The target was a TIGR02301 family protein from Devosia. Its binding site was mostly helical, with hydrophobic side chains lying among charged and polar ones, and the binder was a nanobody (VHH). All structures and outcomes here were computed, not measured.

Target sequence: MLAKTLAPLFLTLTLTAPALAIDPPYQRQMERLAEVMGSLYYLQPLCKAGSEDWRAQMSELITLDEPDEDRRQRLAGAFNSGYTGFSRLHRQCTSASREALTRLLVEAQQLVRSIHTRFAE

Starting nanobody: QWQLVESGGGLVQAGGSLRLSCTASGFTFSKAELGWYRQTAGNEREWVALIFTGALTSYADSVKGRFTISRDNAKNTVYLQMNSLKPEDTAVYYCTAPARLPGSRKFREYWGQGTPVTVSS

Numbering is sequential along each chain, without an antibody scheme. At the start, the binder's CDR2 placed F52 against target M30, L61 and L64, and L56 against target L33, M37, W54 and V112. Binder E33, Y37 and L50 gathered around target H116.

## Candidate 1

With E33->W/F52->L, the modelled interface improved. In CDR1, W33 stayed against target H116 and F119 but gave up the glutamate's hydrogen bond to the H116 backbone. In CDR2, L52 kept target L61 and exchanged M30 and L64 for V112, while binder K31 gained a salt bridge to target D65. The aromatic and the smaller leucine may have shared this largely nonpolar surface better, though neither was tested alone. Both were carried forward.

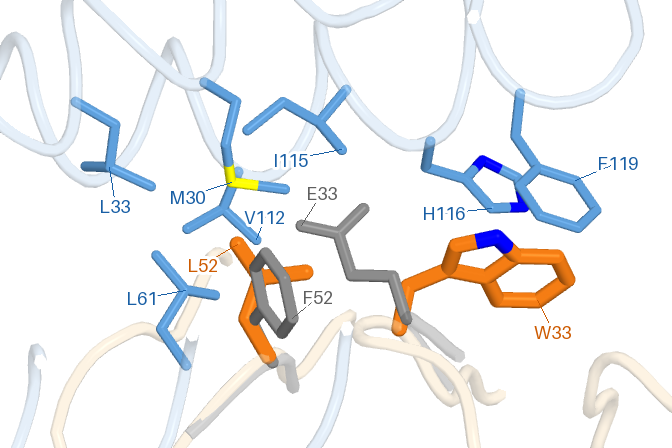
F52->L and E33->W near target L61, V112, H116 and F119, with old side chains gray, new ones orange and target residues blue. In every panel, a dashed line is a polar contact in that particular model; some don't hold up in repeat predictions, and the text doesn't count them.

## Candidate 2

K31->Y/L56->V underperformed the running best by a wide margin in silico. The nanobody took a different pose, with Y31 in CDR1 lying against target A56, Q57 and E60 and the D65 salt bridge gone. Binder V56 kept target W54 but lost L33 and M37, perhaps because valine lacked the reach.

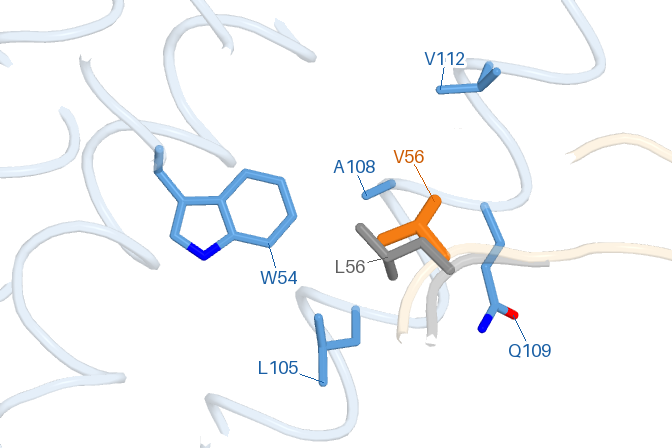
L56->V near target W54, A108 and Q109, with the old binder laid onto the new pose.

## Candidate 3

L52->D/F107->Y was expected to hurt badly. No reliable pose emerged, so there were no new contacts to read. Binder L52 had rested on target L61 and V112, and F107 in CDR3 on target F119. Burying an aspartate among hydrophobic residues was a plausible cost, though the tyrosine could have contributed.

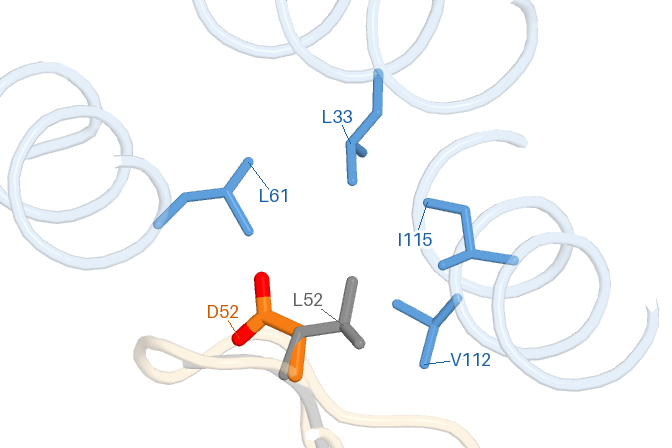
L52->D laid onto the earlier pose, near target L33, L61, V112 and I115.

## Candidate 4

After A32->Y/L50->M/R100->H, the modelled interface deteriorated sharply. In CDR2, M50 traded target R113 for V112 while keeping H116. Binder Y32 only grazed target L64, and H100 in CDR3 settled on target F119. The pose shifted and binder K31 lost its bonds to target D65, leaving no single edit to blame.

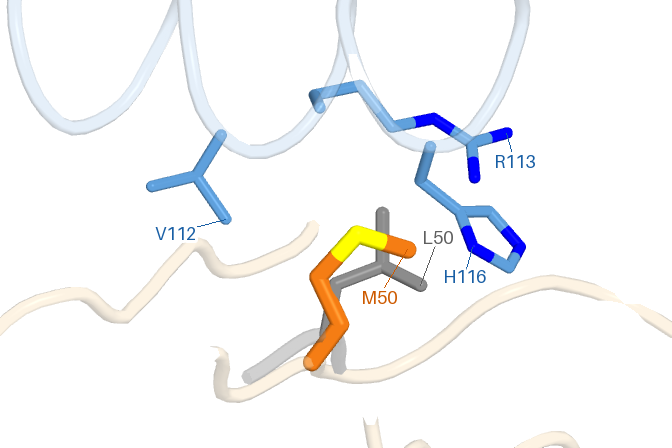
L50->M beside target V112, R113 and H116.

## Candidate 5

S30->T/L52->E/P98->D underperformed in silico. In a different pose, binder E52 had left target L61 and V112 and sat near the like charge of the target's own E52. Binder D98 swapped target F119 for a salt bridge with R113, and T30 made no lasting contact. Again, an acid seemed a poor match for the leucine's hydrophobic patch.

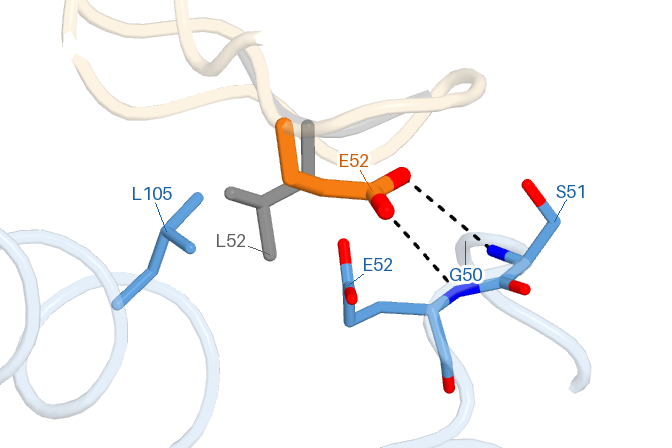
L52->E near target G50, S51, E52 and L105, with the old binder laid onto the new pose.

## Candidate 6

L56->W/P98->L made the modelled interface deteriorate severely. Binder W56 lost target L33 and M37 and lay against E52, W54, A108 and Q109, while binder L98 moved from target F119 to H116 and A120. The indole may have been too bulky for the leucine's place, which would fit the accompanying shift in pose.

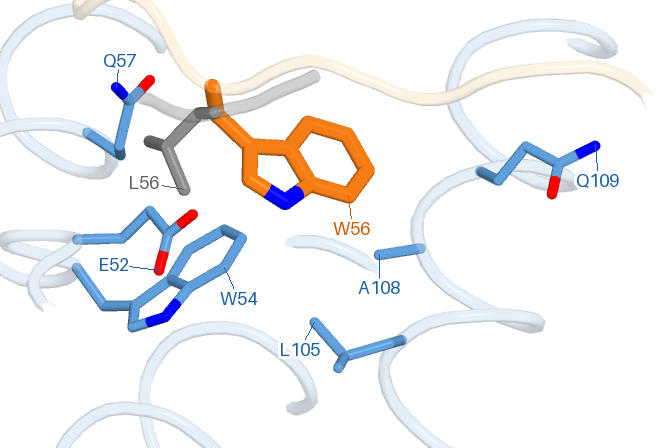
L56->W near target E52, W54, A108 and Q109, with the old binder laid onto the new pose.

## Candidate 7

In silico, L52->N/L56->R/F107->I greatly underperformed. The nanobody could not be placed with confidence. Both CDR2 leucines had covered hydrophobic target residues, so an amide and a charge probably suited those spots poorly.

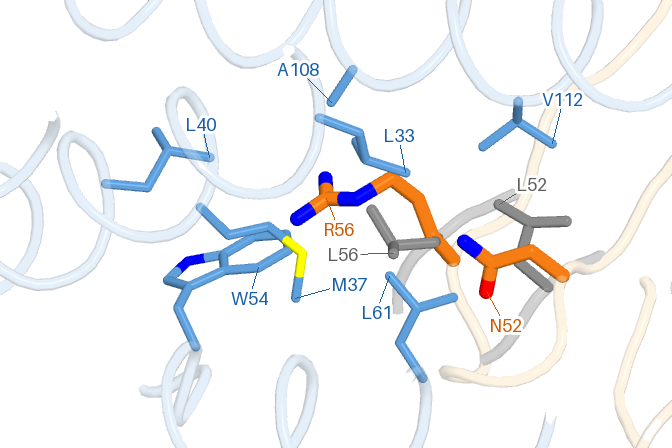
L56->R and L52->N laid onto the earlier pose, near target L33, M37, W54 and L61.

## Candidate 8

W33->Y/E109->Q outperformed the running best in silico. Binder Y33 kept target F119, exchanged H116 for L64 and hydrogen-bonded to D65. In CDR3, Q109 only brushed target H116, where the glutamate had made a hydrogen bond. Tyrosine's ring and hydroxyl may have suited this boundary between nonpolar and acidic surface, but the gain belonged to the pair. Both edits entered the running best.

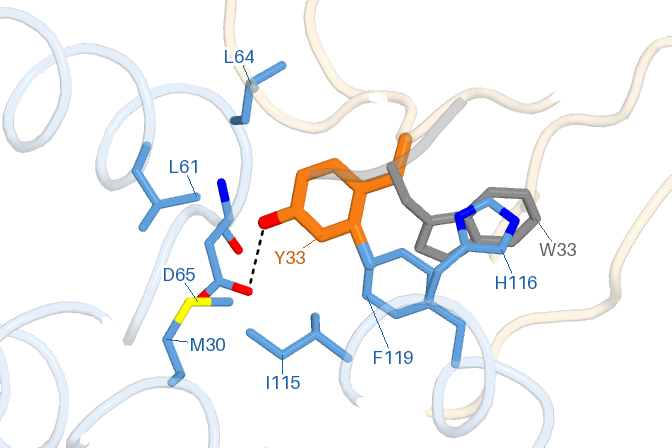
W33->Y among target L64, D65, H116 and F119.

## Candidate 9

S30->F/L56->M/S58->N was expected to hurt. Binder F30 skimmed target L64 just as the serine had, and binder N58 preserved the contacts with target Q109 and V112. The clearest loss was at binder M56, which gained target A108 but let go of M37, L61 and V112, suggesting that branched leucine filled the space better.

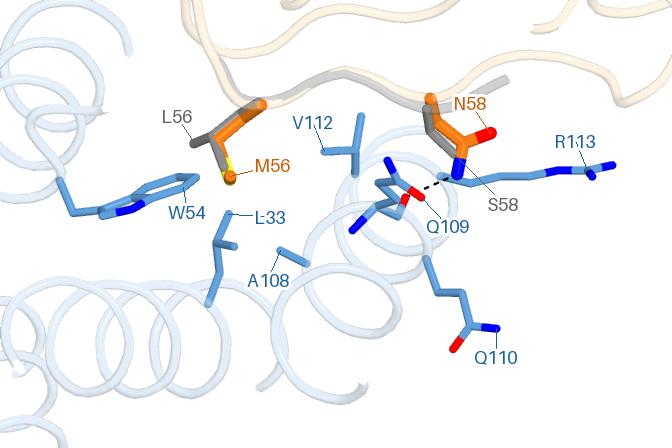
L56->M and S58->N near target L33, W54, A108, Q109 and V112.

## Candidate 10

F107->I/Q109->N left the modelled interface about as good as before. As the pose shifted, binder I107 added target L64 and D65 to F119, and binder N109 hydrogen-bonded to the target backbone at H116, F119 and A120. Losses elsewhere, including the bond from binder Y33 to target D65, may have cancelled those gains. Neither edit was kept.

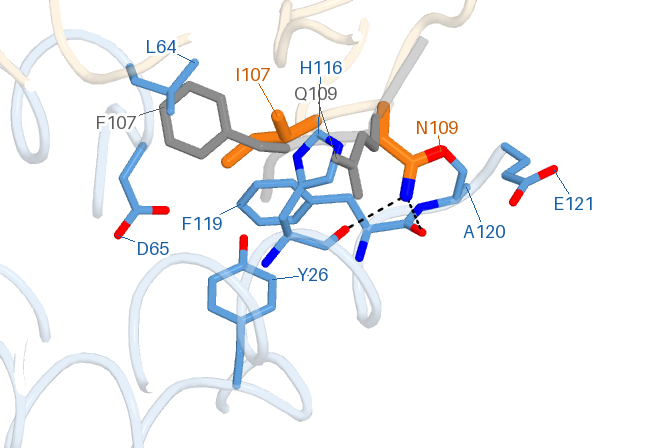
F107->I and Q109->N near target L64, H116, F119 and A120, with the old binder laid onto the new pose.

## Candidate 11

The modelled interface deteriorated steeply with L34->M/L52->R. Binder R52 formed a salt bridge to target D65 but lost V112 and I115, and binder Y33 no longer bonded to D65. In CDR1, M34 lost the leucine's faint touch on target H116. The new ion pair apparently could not repay the lost packing.

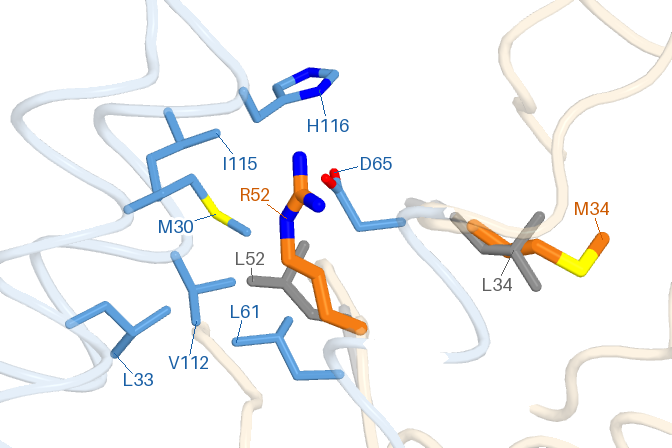
L52->R and L34->M near target L61, D65, V112, I115 and H116.

## Candidate 12

G35->N/L56->V was expected to hurt greatly. Although N35 in CDR1 hydrogen-bonded to target H116, the pose shifted and binder V56 only grazed target L33, M37, W54 and V112. As in candidate 2, valine looked too short, though it again came with another edit.

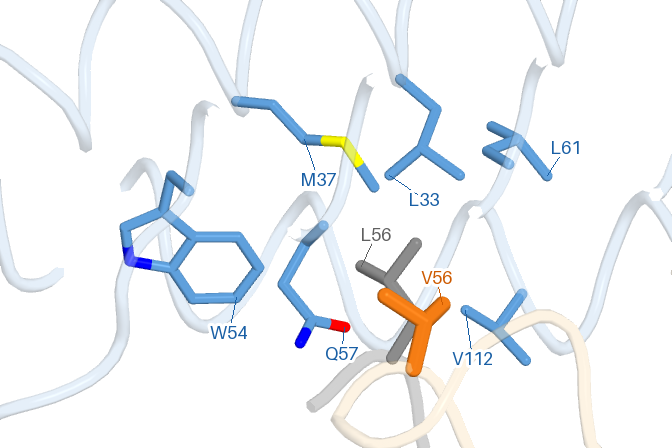
L56->V near target L33, M37, W54 and V112.

## Candidate 13

S30->R/R105->K made little difference in silico. In CDR1, R30 gained a salt bridge to target E66, while K105 in CDR3 lost the arginine's contact with target I22. The effects may have offset each other, or both may have been small. The running best stayed unchanged.

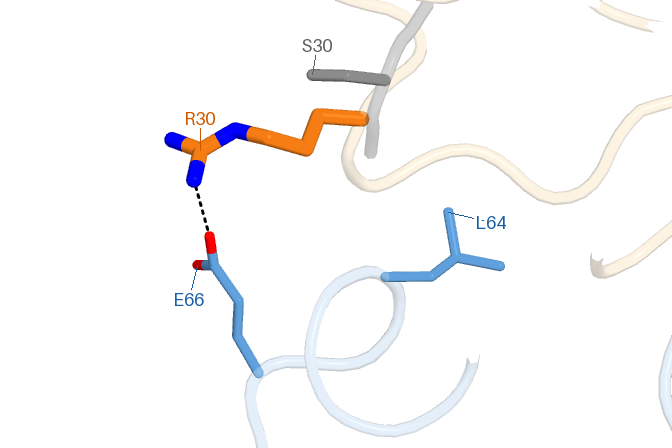
S30->R beside target L64 and E66.

## Candidate 14

G35->V/R105->N/F107->N underperformed heavily in silico. Binder V35 leaned on target H116, but the two CDR3 asparagines lost target I22 and F119. In the shifted pose, binder Y33 also left target F119 and D65. Uncovering the F119 ring was a likely part of the cost.

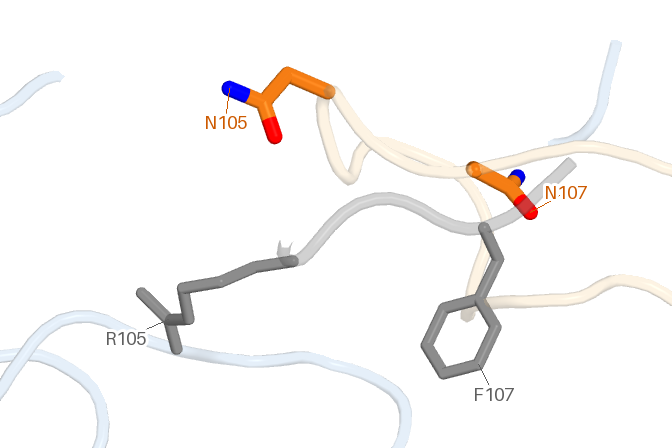
F107->N and R105->N, with the old binder laid onto the new pose and no target residue close enough to draw.

## Candidate 15

With S58->R/R105->G, the modelled interface deteriorated. In CDR2, R58 spread across target Q109, Q110, V112 and R113 but lacked the serine's hydrogen bond to the target's Q109 backbone. Binder G105 lost target I22. Since that contact had also vanished in candidate 13 without a net penalty, the missing hydrogen bond or a floppier CDR3 seemed likelier causes.

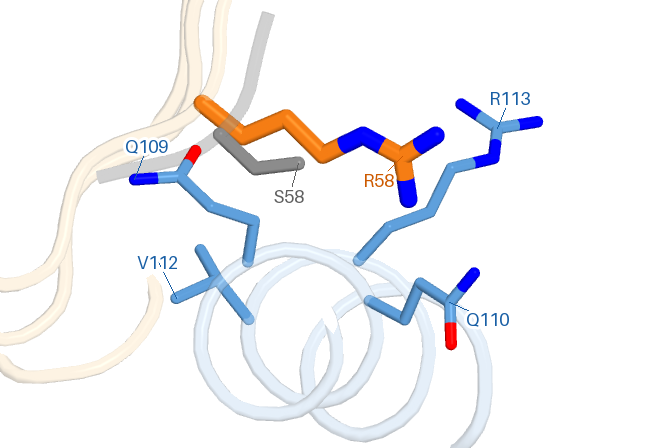
S58->R beside target Q109, Q110, V112 and R113.

## Candidate 16

L50->K/G54->N, both in CDR2, was expected to hurt. Binder K50 hydrogen-bonded to the backbone of target R113 and I115 but no longer rested on H116. Binder N54 found no stable partner, and neighboring A55 lost its backbone bond to target Q57. The loop may have needed glycine's flexibility to lie close to the helix.

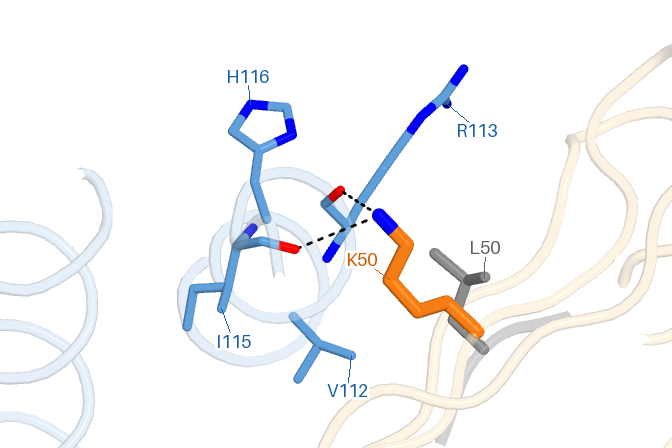
L50->K near target V112, R113, I115 and H116.

## Candidate 17

Y33->G/P98->K/A99->V outperformed the running best in silico. Binder G33 gave up the bond to target D65 and most of the tyrosine's packing. In CDR3, K98 kept target F119, added H116 and A120, and hydrogen-bonded to the backbone of H116 and T117, while binder V99 had no steady contact. Binder L52 now reached target H116 and F119, and the binder's L34 backbone bonded to H116. Removing the ring may have made room for these neighbors, with lysine's amine suiting the carbonyls near the helix end. All three edits were kept.

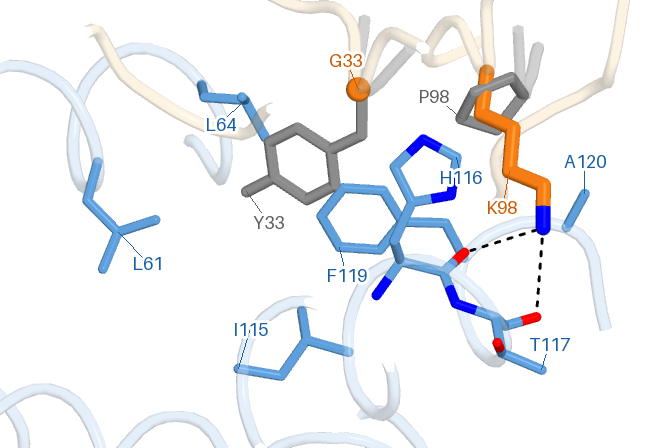
Y33->G and P98->K near target L64, H116, T117, F119 and A120.

## The overall best

Candidate 17 was the overall best and far outperformed the start in silico, differing from it by E33->G/F52->L/P98->K/A99->V/E109->Q. Its interface was predicted with confidence.

Final nanobody: QWQLVESGGGLVQAGGSLRLSCTASGFTFSKAGLGWYRQTAGNEREWVALILTGALTSYADSVKGRFTISRDNAKNTVYLQMNSLKPEDTAVYYCTAKVRLPGSRKFRQYWGQGTPVTVSS

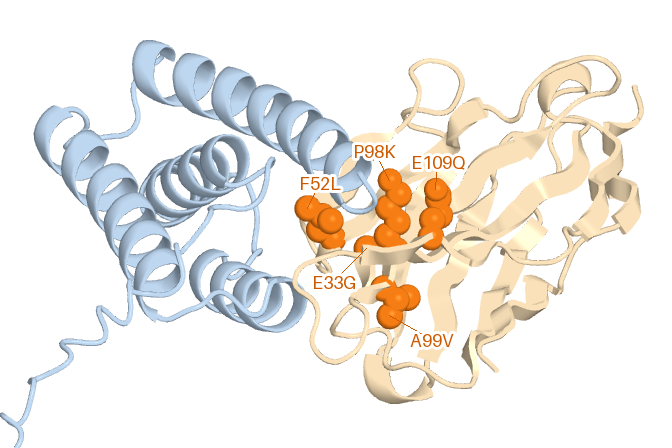
The whole final complex, with the target pale blue, the binder pale orange and side chains that differ from the start as orange spheres.

## What this target wanted

The predictions favored a hydrophobic core built from CDR2 leucines: L52 on target L61, L64, V112, I115, H116 and F119, and L56 on target L33, M37 and W54. Small binder residues at 53 to 55 and 58 supplied hydrogen bonds to target Q57, E60 and Q109, while binder W47 and L50 covered target R113.

Around target H116 and F119, the favored binder combination was glycine at 33, lysine at 98 and a hydrophobic side chain at 107. Positive binder residues K31 and R100 matched the acidic edge at target D65 and E66.

Because edits always came in groups, the cautions remained inferences. The predictions disfavored charged or polar residues at binder 52, every tested replacement for leucine at 50 or 56, larger residues at 35, 54 and 58, and new salt bridges bought at the expense of core packing.